Interviewer: The target, an acetolactate synthase sequence from Roseobacteraceae, ends in a leucine that sits right in the binding site. The binder is a nanobody.

The target sequence is MLALTSPALAVDVPSGQPVELQEVLVDNLGTETWLRFRFIAPRIAREWGEIGFADAEPDMVHLCETLALPYIAEYGLKGEVIVISLADRATEFGVADPDATQFFEAYRPVDNTCIWEGL

The starting design is EVQLVESGGGLVQPGGSLTLSCAASGFTVSGAYMAWYRQAPGKKRELVAYITFDGYTRDMDSVKGRFTISRDNAKNSVYLQMNSLRAEDTAVYYCAKFDMDIASDDSDGYAYWGQGTLVTVSS

Predicted starting complex, target first:
Amino acid sequence: MLALTSPALAVDVPSGQPVELQEVLVDNLGTETWLRFRFIAPRIAREWGEIGFADAEPDMVHLCETLALPYIAEYGLKGEVIVISLADRATEFGVADPDATQFFEAYRPVDNTCIWEGL
Amino acid sequence: EVQLVESGGGLVQPGGSLTLSCAASGFTVSGAYMAWYRQAPGKKRELVAYITFDGYTRDMDSVKGRFTISRDNAKNSVYLQMNSLRAEDTAVYYCAKFDMDIASDDSDGYAYWGQGTLVTVSS
Repeated sequence: MLALTSPALAVDVPSGQPVELQEVLVDNLGTETWLRFRFIAPRIAREWGEIGFADAEPDMVHLCETLALPYIAEYGLKGEVIVISLADRATEFGVADPDATQFFEAYRPVDNTCIWEGL
Repeated sequence: EVQLVESGGGLVQPGGSLTLSCAASGFTVSGAYMAWYRQAPGKKRELVAYITFDGYTRDMDSVKGRFTISRDNAKNSVYLQMNSLRAEDTAVYYCAKFDMDIASDDSDGYAYWGQGTLVTVSS
């Protein structure tokens, strides 16, 4: 697995919630490579957040199309699947955090759009 | 250790109903994405329905309006209510816990699976 460090990047999304890119990971899974775009979105927090999955789902599609696709092109990344994840706080990939709230979806890029693949 | 144990499968006539159960241990279902998948012989596994930690549910087009996922947090269990069953619903049904961001063992990628329970719809 390759981790790419990028500066914090605040991004506008349809719900209006604050979203910041935490990191991008290149995850080789044998026959496929998954490009994981991990974001921080404090308002999805279970205890006090206002944003549920139904409101966050359009945000994730937007992030895939407007941030992930250009990022992939700019850095020449190769991958078949884009994973967009939102967490209410910074988390370590691969380490369980039972207090953190996370939403995620997987997409395949087609003609500058992100096509939902189902979980 | 995460464990998922499906039950409730069996033989049922077309038009009938069946309830599948999934008992979870090693984690709390209220804090996880839970799903039902199915796999018919010679076919690839397909998603049937899922429920998020905040209670959002979705049934896929192939079962739209006929199957309902639910959970009981007190029993740490997930259910699939299957109505108006058809022959094409015949498959092994699996309960799954999604974990896209925790386990990086990609033999199954992003999910933990139960053993499956067979549903046969036949007259």

How do they meet?

Designer: Numbering sequentially along each chain, rather than by an antibody scheme, that leucine is target Leu119. The binder's CDR2 gathers around target Phe53, CDR1 reaches target Phe103 and Phe104, and CDR3 extends to target Trp34 and Arg38. Every structure and binding effect here is a model prediction, not an experimental finding.

Interviewer: Is the binder's Asp54Tyr variant worse at binding than the start?

Designer: Yes, it is predicted to be worse. Asp54, in CDR2, rests against target Phe53 and hydrogen-bonds to its backbone. The variant has no reliable pose, so I can only infer that a bulky ring cannot reproduce that short polar contact. The start remains the working design.

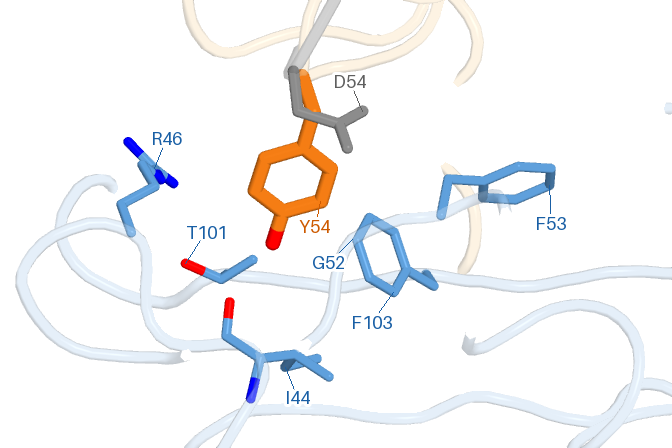
Asp54Tyr laid onto the earlier pose, with the old side chain gray, the new one orange, and target residues including Gly52, Phe53 and Phe103 blue. In every panel, a dashed line is a polar contact in that particular model; a bond that most other predictions lack is treated as absent in the text.

Interviewer: True or false: Tyr33Phe would boost affinity.

Designer: False; predicted affinity goes down. Tyr33, in CDR1, nestles against target Phe53, Phe103 and Phe104. Phenylalanine keeps the ring, which suggests that the hydroxyl matters, but the variant cannot be placed confidently enough to show why. Tyrosine stays.

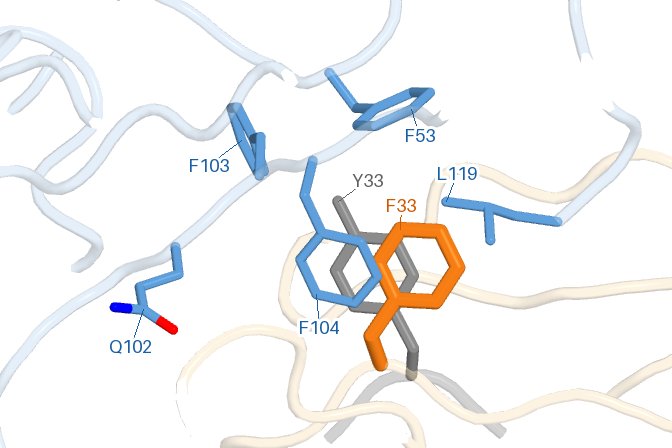
Tyr33Phe beside target Phe53, Phe103, Phe104 and Leu119.

Interviewer: If we make Asp54Ser, do we lose affinity?

Designer: Yes, computed affinity falls sharply, and no dependable pose emerges. Serine is small, so bulk alone cannot explain the losses at this position. Both replacements remove the carboxylate, which may be what suits the backbone of target Phe53. We keep aspartate.

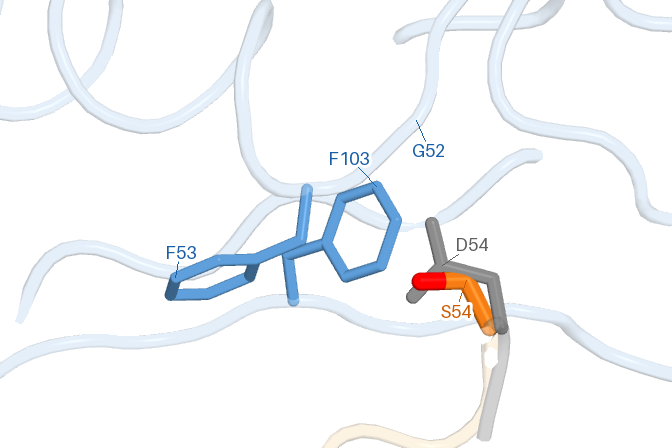
Asp54Ser laid onto the earlier pose, near target Gly52, Phe53 and Phe103.

Interviewer: How does Phe98Gly change affinity?

Designer: It probably lowers it, according to the model. Phe98, in CDR3, leans on target Leu119. Glycine has no side chain to offer and may also loosen the loop, though the variant's placement is uncertain. The working design is unchanged.

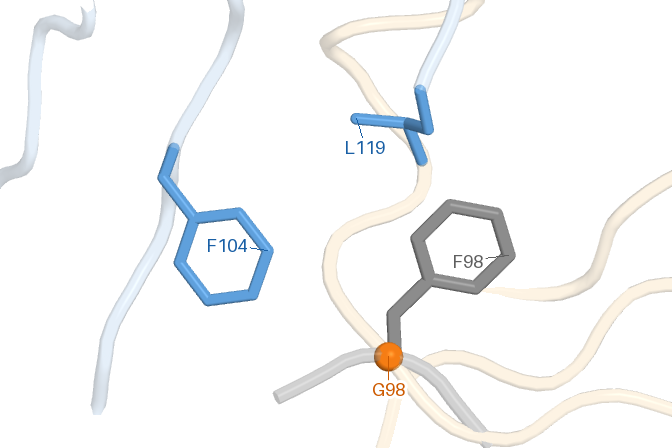
Phe98Gly laid onto the earlier pose, with target Phe104 and Leu119.

Interviewer: Does Ile102Asp strengthen or weaken the complex?

Designer: It does neither in the prediction. Isoleucine and aspartate alike only graze target Gly94, so this CDR3 position probably has too little contact for the change to count. Binder Tyr50 picks up contact with target Phe53, without evident benefit. Isoleucine stays.

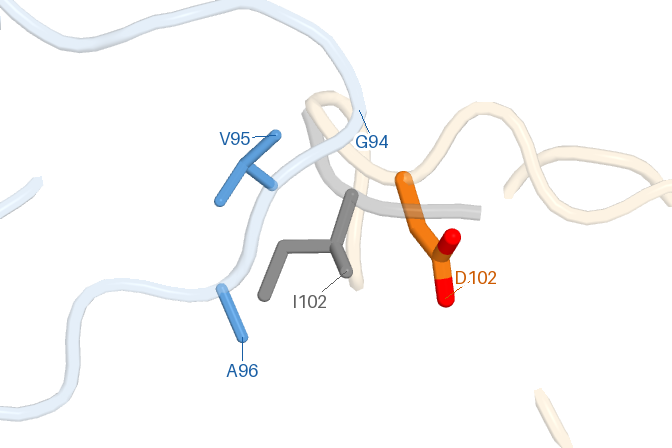
Ile102Asp near target Gly94, Val95 and Ala96.

Interviewer: Does Ser107Arg strengthen binding?

Designer: Yes, it strengthens modelled binding. Serine at this CDR3 position has no lasting contact with the target. Arginine forms salt bridges with target Glu32 and Glu117 and lies against Trp34, which apparently outweighs the like charge of target Arg108 nearby. Binder Tyr50 also gains contact with target Phe53. This becomes the working design.

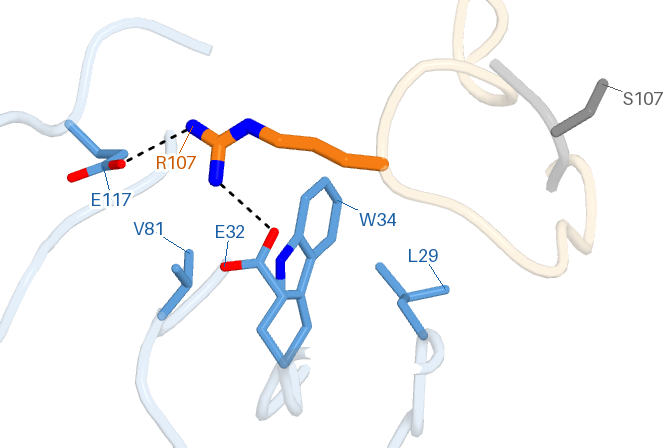
Ser107Arg, with the old binder laid onto the new pose, among target Glu32, Trp34 and Glu117.

Interviewer: Is the Ala32Tyr variant worse at binding than that working design?

Designer: No, it is predicted to be better, and we carry it forward. Neither residue at this CDR1 position touches the target consistently, so direct contacts do not explain the gain. Its neighbour Tyr33 now reaches target Leu119, hinting at an indirect effect on the loop's shape.

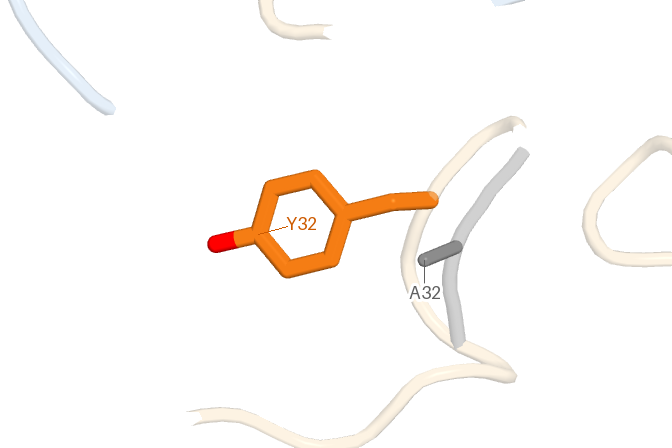
Ala32Tyr, with no target residue close enough to be drawn.

Interviewer: True or false: Thr52Arg would raise affinity.

Designer: False; computed affinity drops a long way. Thr52, in CDR2, sits against target Phe53. A long, charged side chain may simply not fit there, although there is no trustworthy pose to confirm it. Threonine stays.

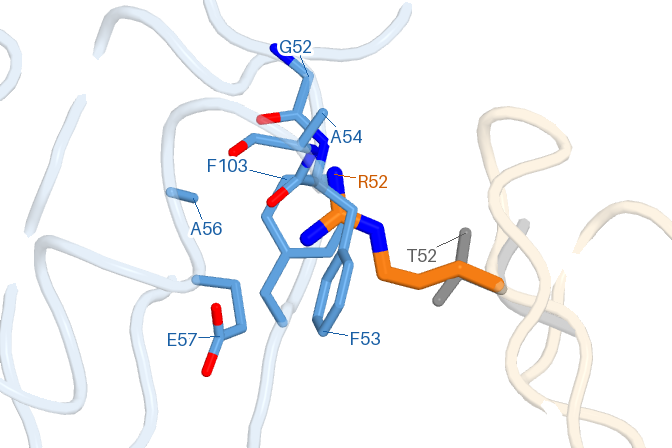
Thr52Arg laid onto the earlier pose, near target Phe53, Glu57 and Phe103.

Interviewer: Do we lose affinity with Gly31Thr?

Designer: No, we are predicted to gain it. Glycine at this CDR1 position only brushes target Arg46, whereas threonine settles against it. The added surface may help, as may a less flexible backbone. The mutation joins the working design.

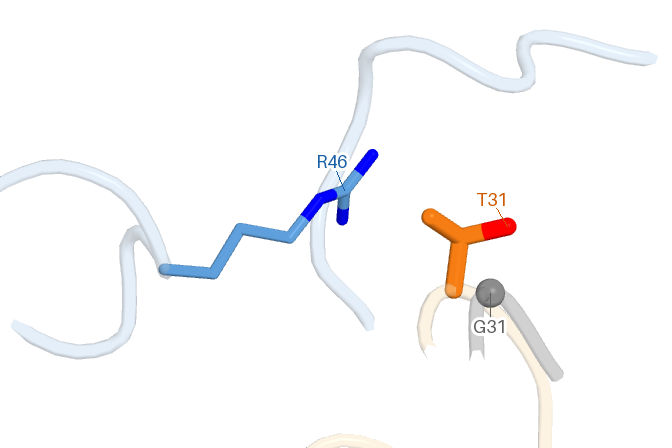
Gly31Thr beside target Arg46.

Interviewer: How does Phe53Pro, in the binder's CDR2, change affinity?

Designer: It probably raises it, the model says. Phenylalanine touches target Arg46, Thr101 and Phe103, while proline keeps only Phe103. Elsewhere, binder Leu47 moves from target Trp116 to Leu119, binder Asp54 gains packing against target Phe53, and binder Met100 against target Val83. The salt bridge from binder Arg58 to target Glu105 goes, as does the hydrogen bond from binder Asp101 to target Thr91. My inference is that proline stiffens the loop in a shape that seats the binder better. We keep it.

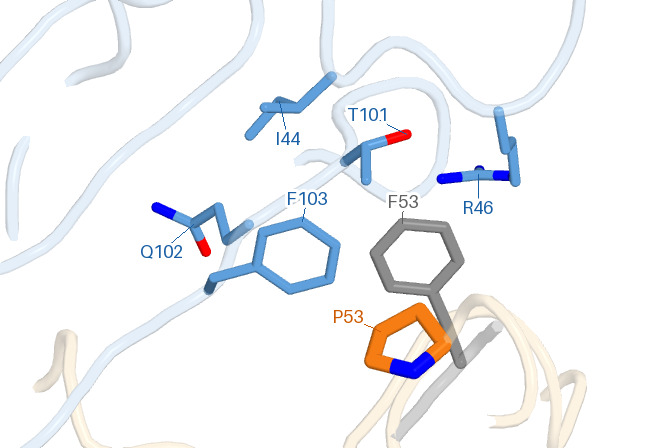
Binder Phe53Pro with target Arg46, Thr101 and Phe103.

Interviewer: Does Arg107Val strengthen or weaken the complex?

Designer: It weakens the modelled complex. Valine gives up the salt bridges to target Glu32 and Glu117 and the packing against Trp34, with nothing stable in return. Binder Met100 also loses target Ala106. Valine seems to lack both the reach and the charge, so arginine stays.

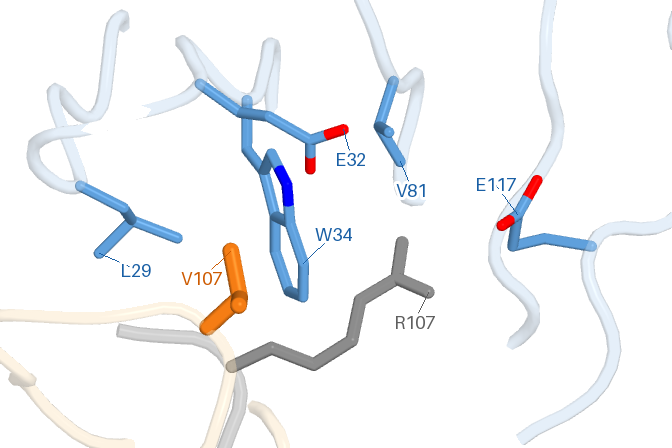
Arg107Val with target Glu32, Trp34 and Glu117.

Interviewer: Does Arg107Asn strengthen binding?

Designer: No, binding is expected to get weaker. Asparagine loses arginine's contacts and merely skims target Leu29. Binder Met100 parts from target Trp34 and Ala106, and binder Tyr110 from target Leu29. Taken with serine and valine, this suggests that the acidic patch needs a long, positive side chain, and that polarity alone is not enough. We retain arginine.

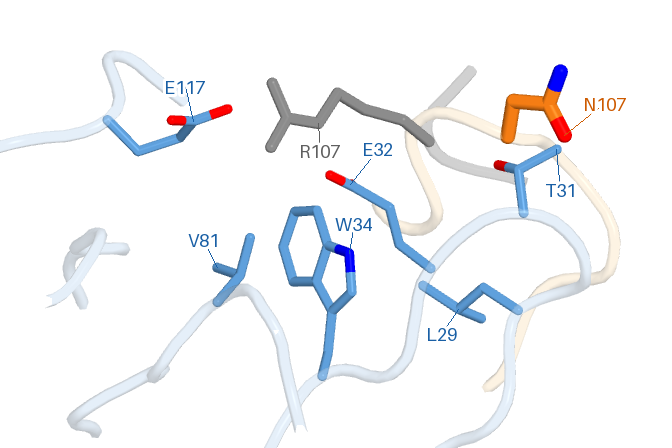
Arg107Asn with target Leu29, Glu32, Trp34 and Glu117.

Interviewer: Does the Phe98Ile variant bind worse than the working design?

Designer: No, it is predicted to bind better, and it is carried forward. Phenylalanine by now touches target Phe104 and Leu119; isoleucine keeps only Phe104. Binder Met100 takes up target Leu119 while leaving Trp34 and Val83. Since glycine fares worse, the position seems to need hydrophobic bulk, with a compact, branched shape perhaps fitting better than a ring.

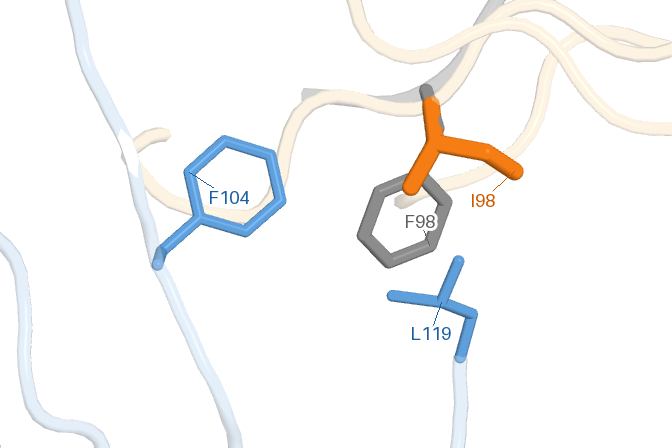
Phe98Ile beside target Phe104 and Leu119.

Interviewer: True or false: Thr52Leu would boost affinity.

Designer: False; modelled affinity goes down. Leucine keeps threonine's contact with target Phe53 and adds Phe103, and binder Ile102 settles against target Gly94. However, binder Pro53 loses its own contact with target Phe103. Together with the arginine result, this suggests a tight space where larger residues displace their neighbours. Threonine stays.

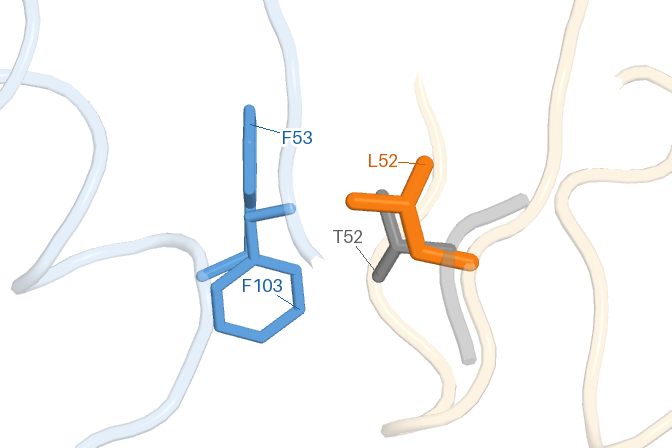
Thr52Leu beside target Phe53 and Phe103.

Interviewer: If we make Asp105Met, do we lose affinity?

Designer: No, predicted affinity stays about level. Either residue at this CDR3 position makes only glancing contact with target Leu29 and Gly30, which probably explains the indifference. Binder Ile102 gains packing against target Gly94, with no clear payoff. The mutation is not kept.

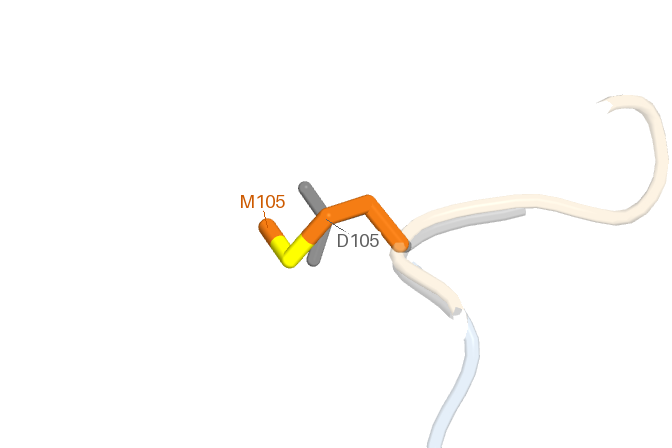
Asp105Met, with no target residue near enough to be shown.

Interviewer: Which design comes out best overall?

Designer: The one combining Gly31Thr, Ala32Tyr, Phe53Pro, Phe98Ile and Ser107Arg. It is predicted to bind far better than the start, and its interface is modelled with confidence.

Its sequence is EVQLVESGGGLVQPGGSLTLSCAASGFTVSTYYMAWYRQAPGKKRELVAYITPDGYTRDMDSVKGRFTISRDNAKNSVYLQMNSLRAEDTAVYYCAKIDMDIASDDRDGYAYWGQGTLVTVSS

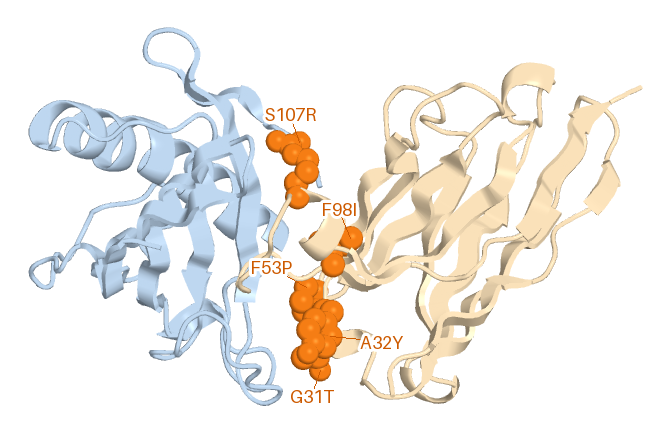
The whole final complex, with the target pale blue, the binder pale orange, and side chains that differ from the start as orange spheres.

Interviewer: So what does this target want from a binder?

Designer: The predictions favor a close hydrophobic fit over target Phe53, Phe103, Phe104 and Leu119, supplied by binder Tyr33, Pro53, Tyr56, Ile98 and Met100, with a small threonine at 52. Hydrogen bonds to the target's backbone accompany that packing: binder Tyr33 to Phe104, Tyr37 to Leu119 and Asp54 to Phe53.

They also favor matched charges, with binder Arg107 reaching target Glu32 and Glu117. Binder Arg58 pairs with target Glu57 and binder Asp101 with target Arg38, though no variant tests those. In CDR1 they prefer Tyr32, apparently for indirect reasons, and Thr31, which ends up against target Pro98.

On the binder, they argue against enlarging position 52, replacing Asp54, removing the Tyr33 hydroxyl, emptying position 98 or putting a short, neutral residue at 107. The changes tried at the fringe, at 102 and 105, make little predicted difference.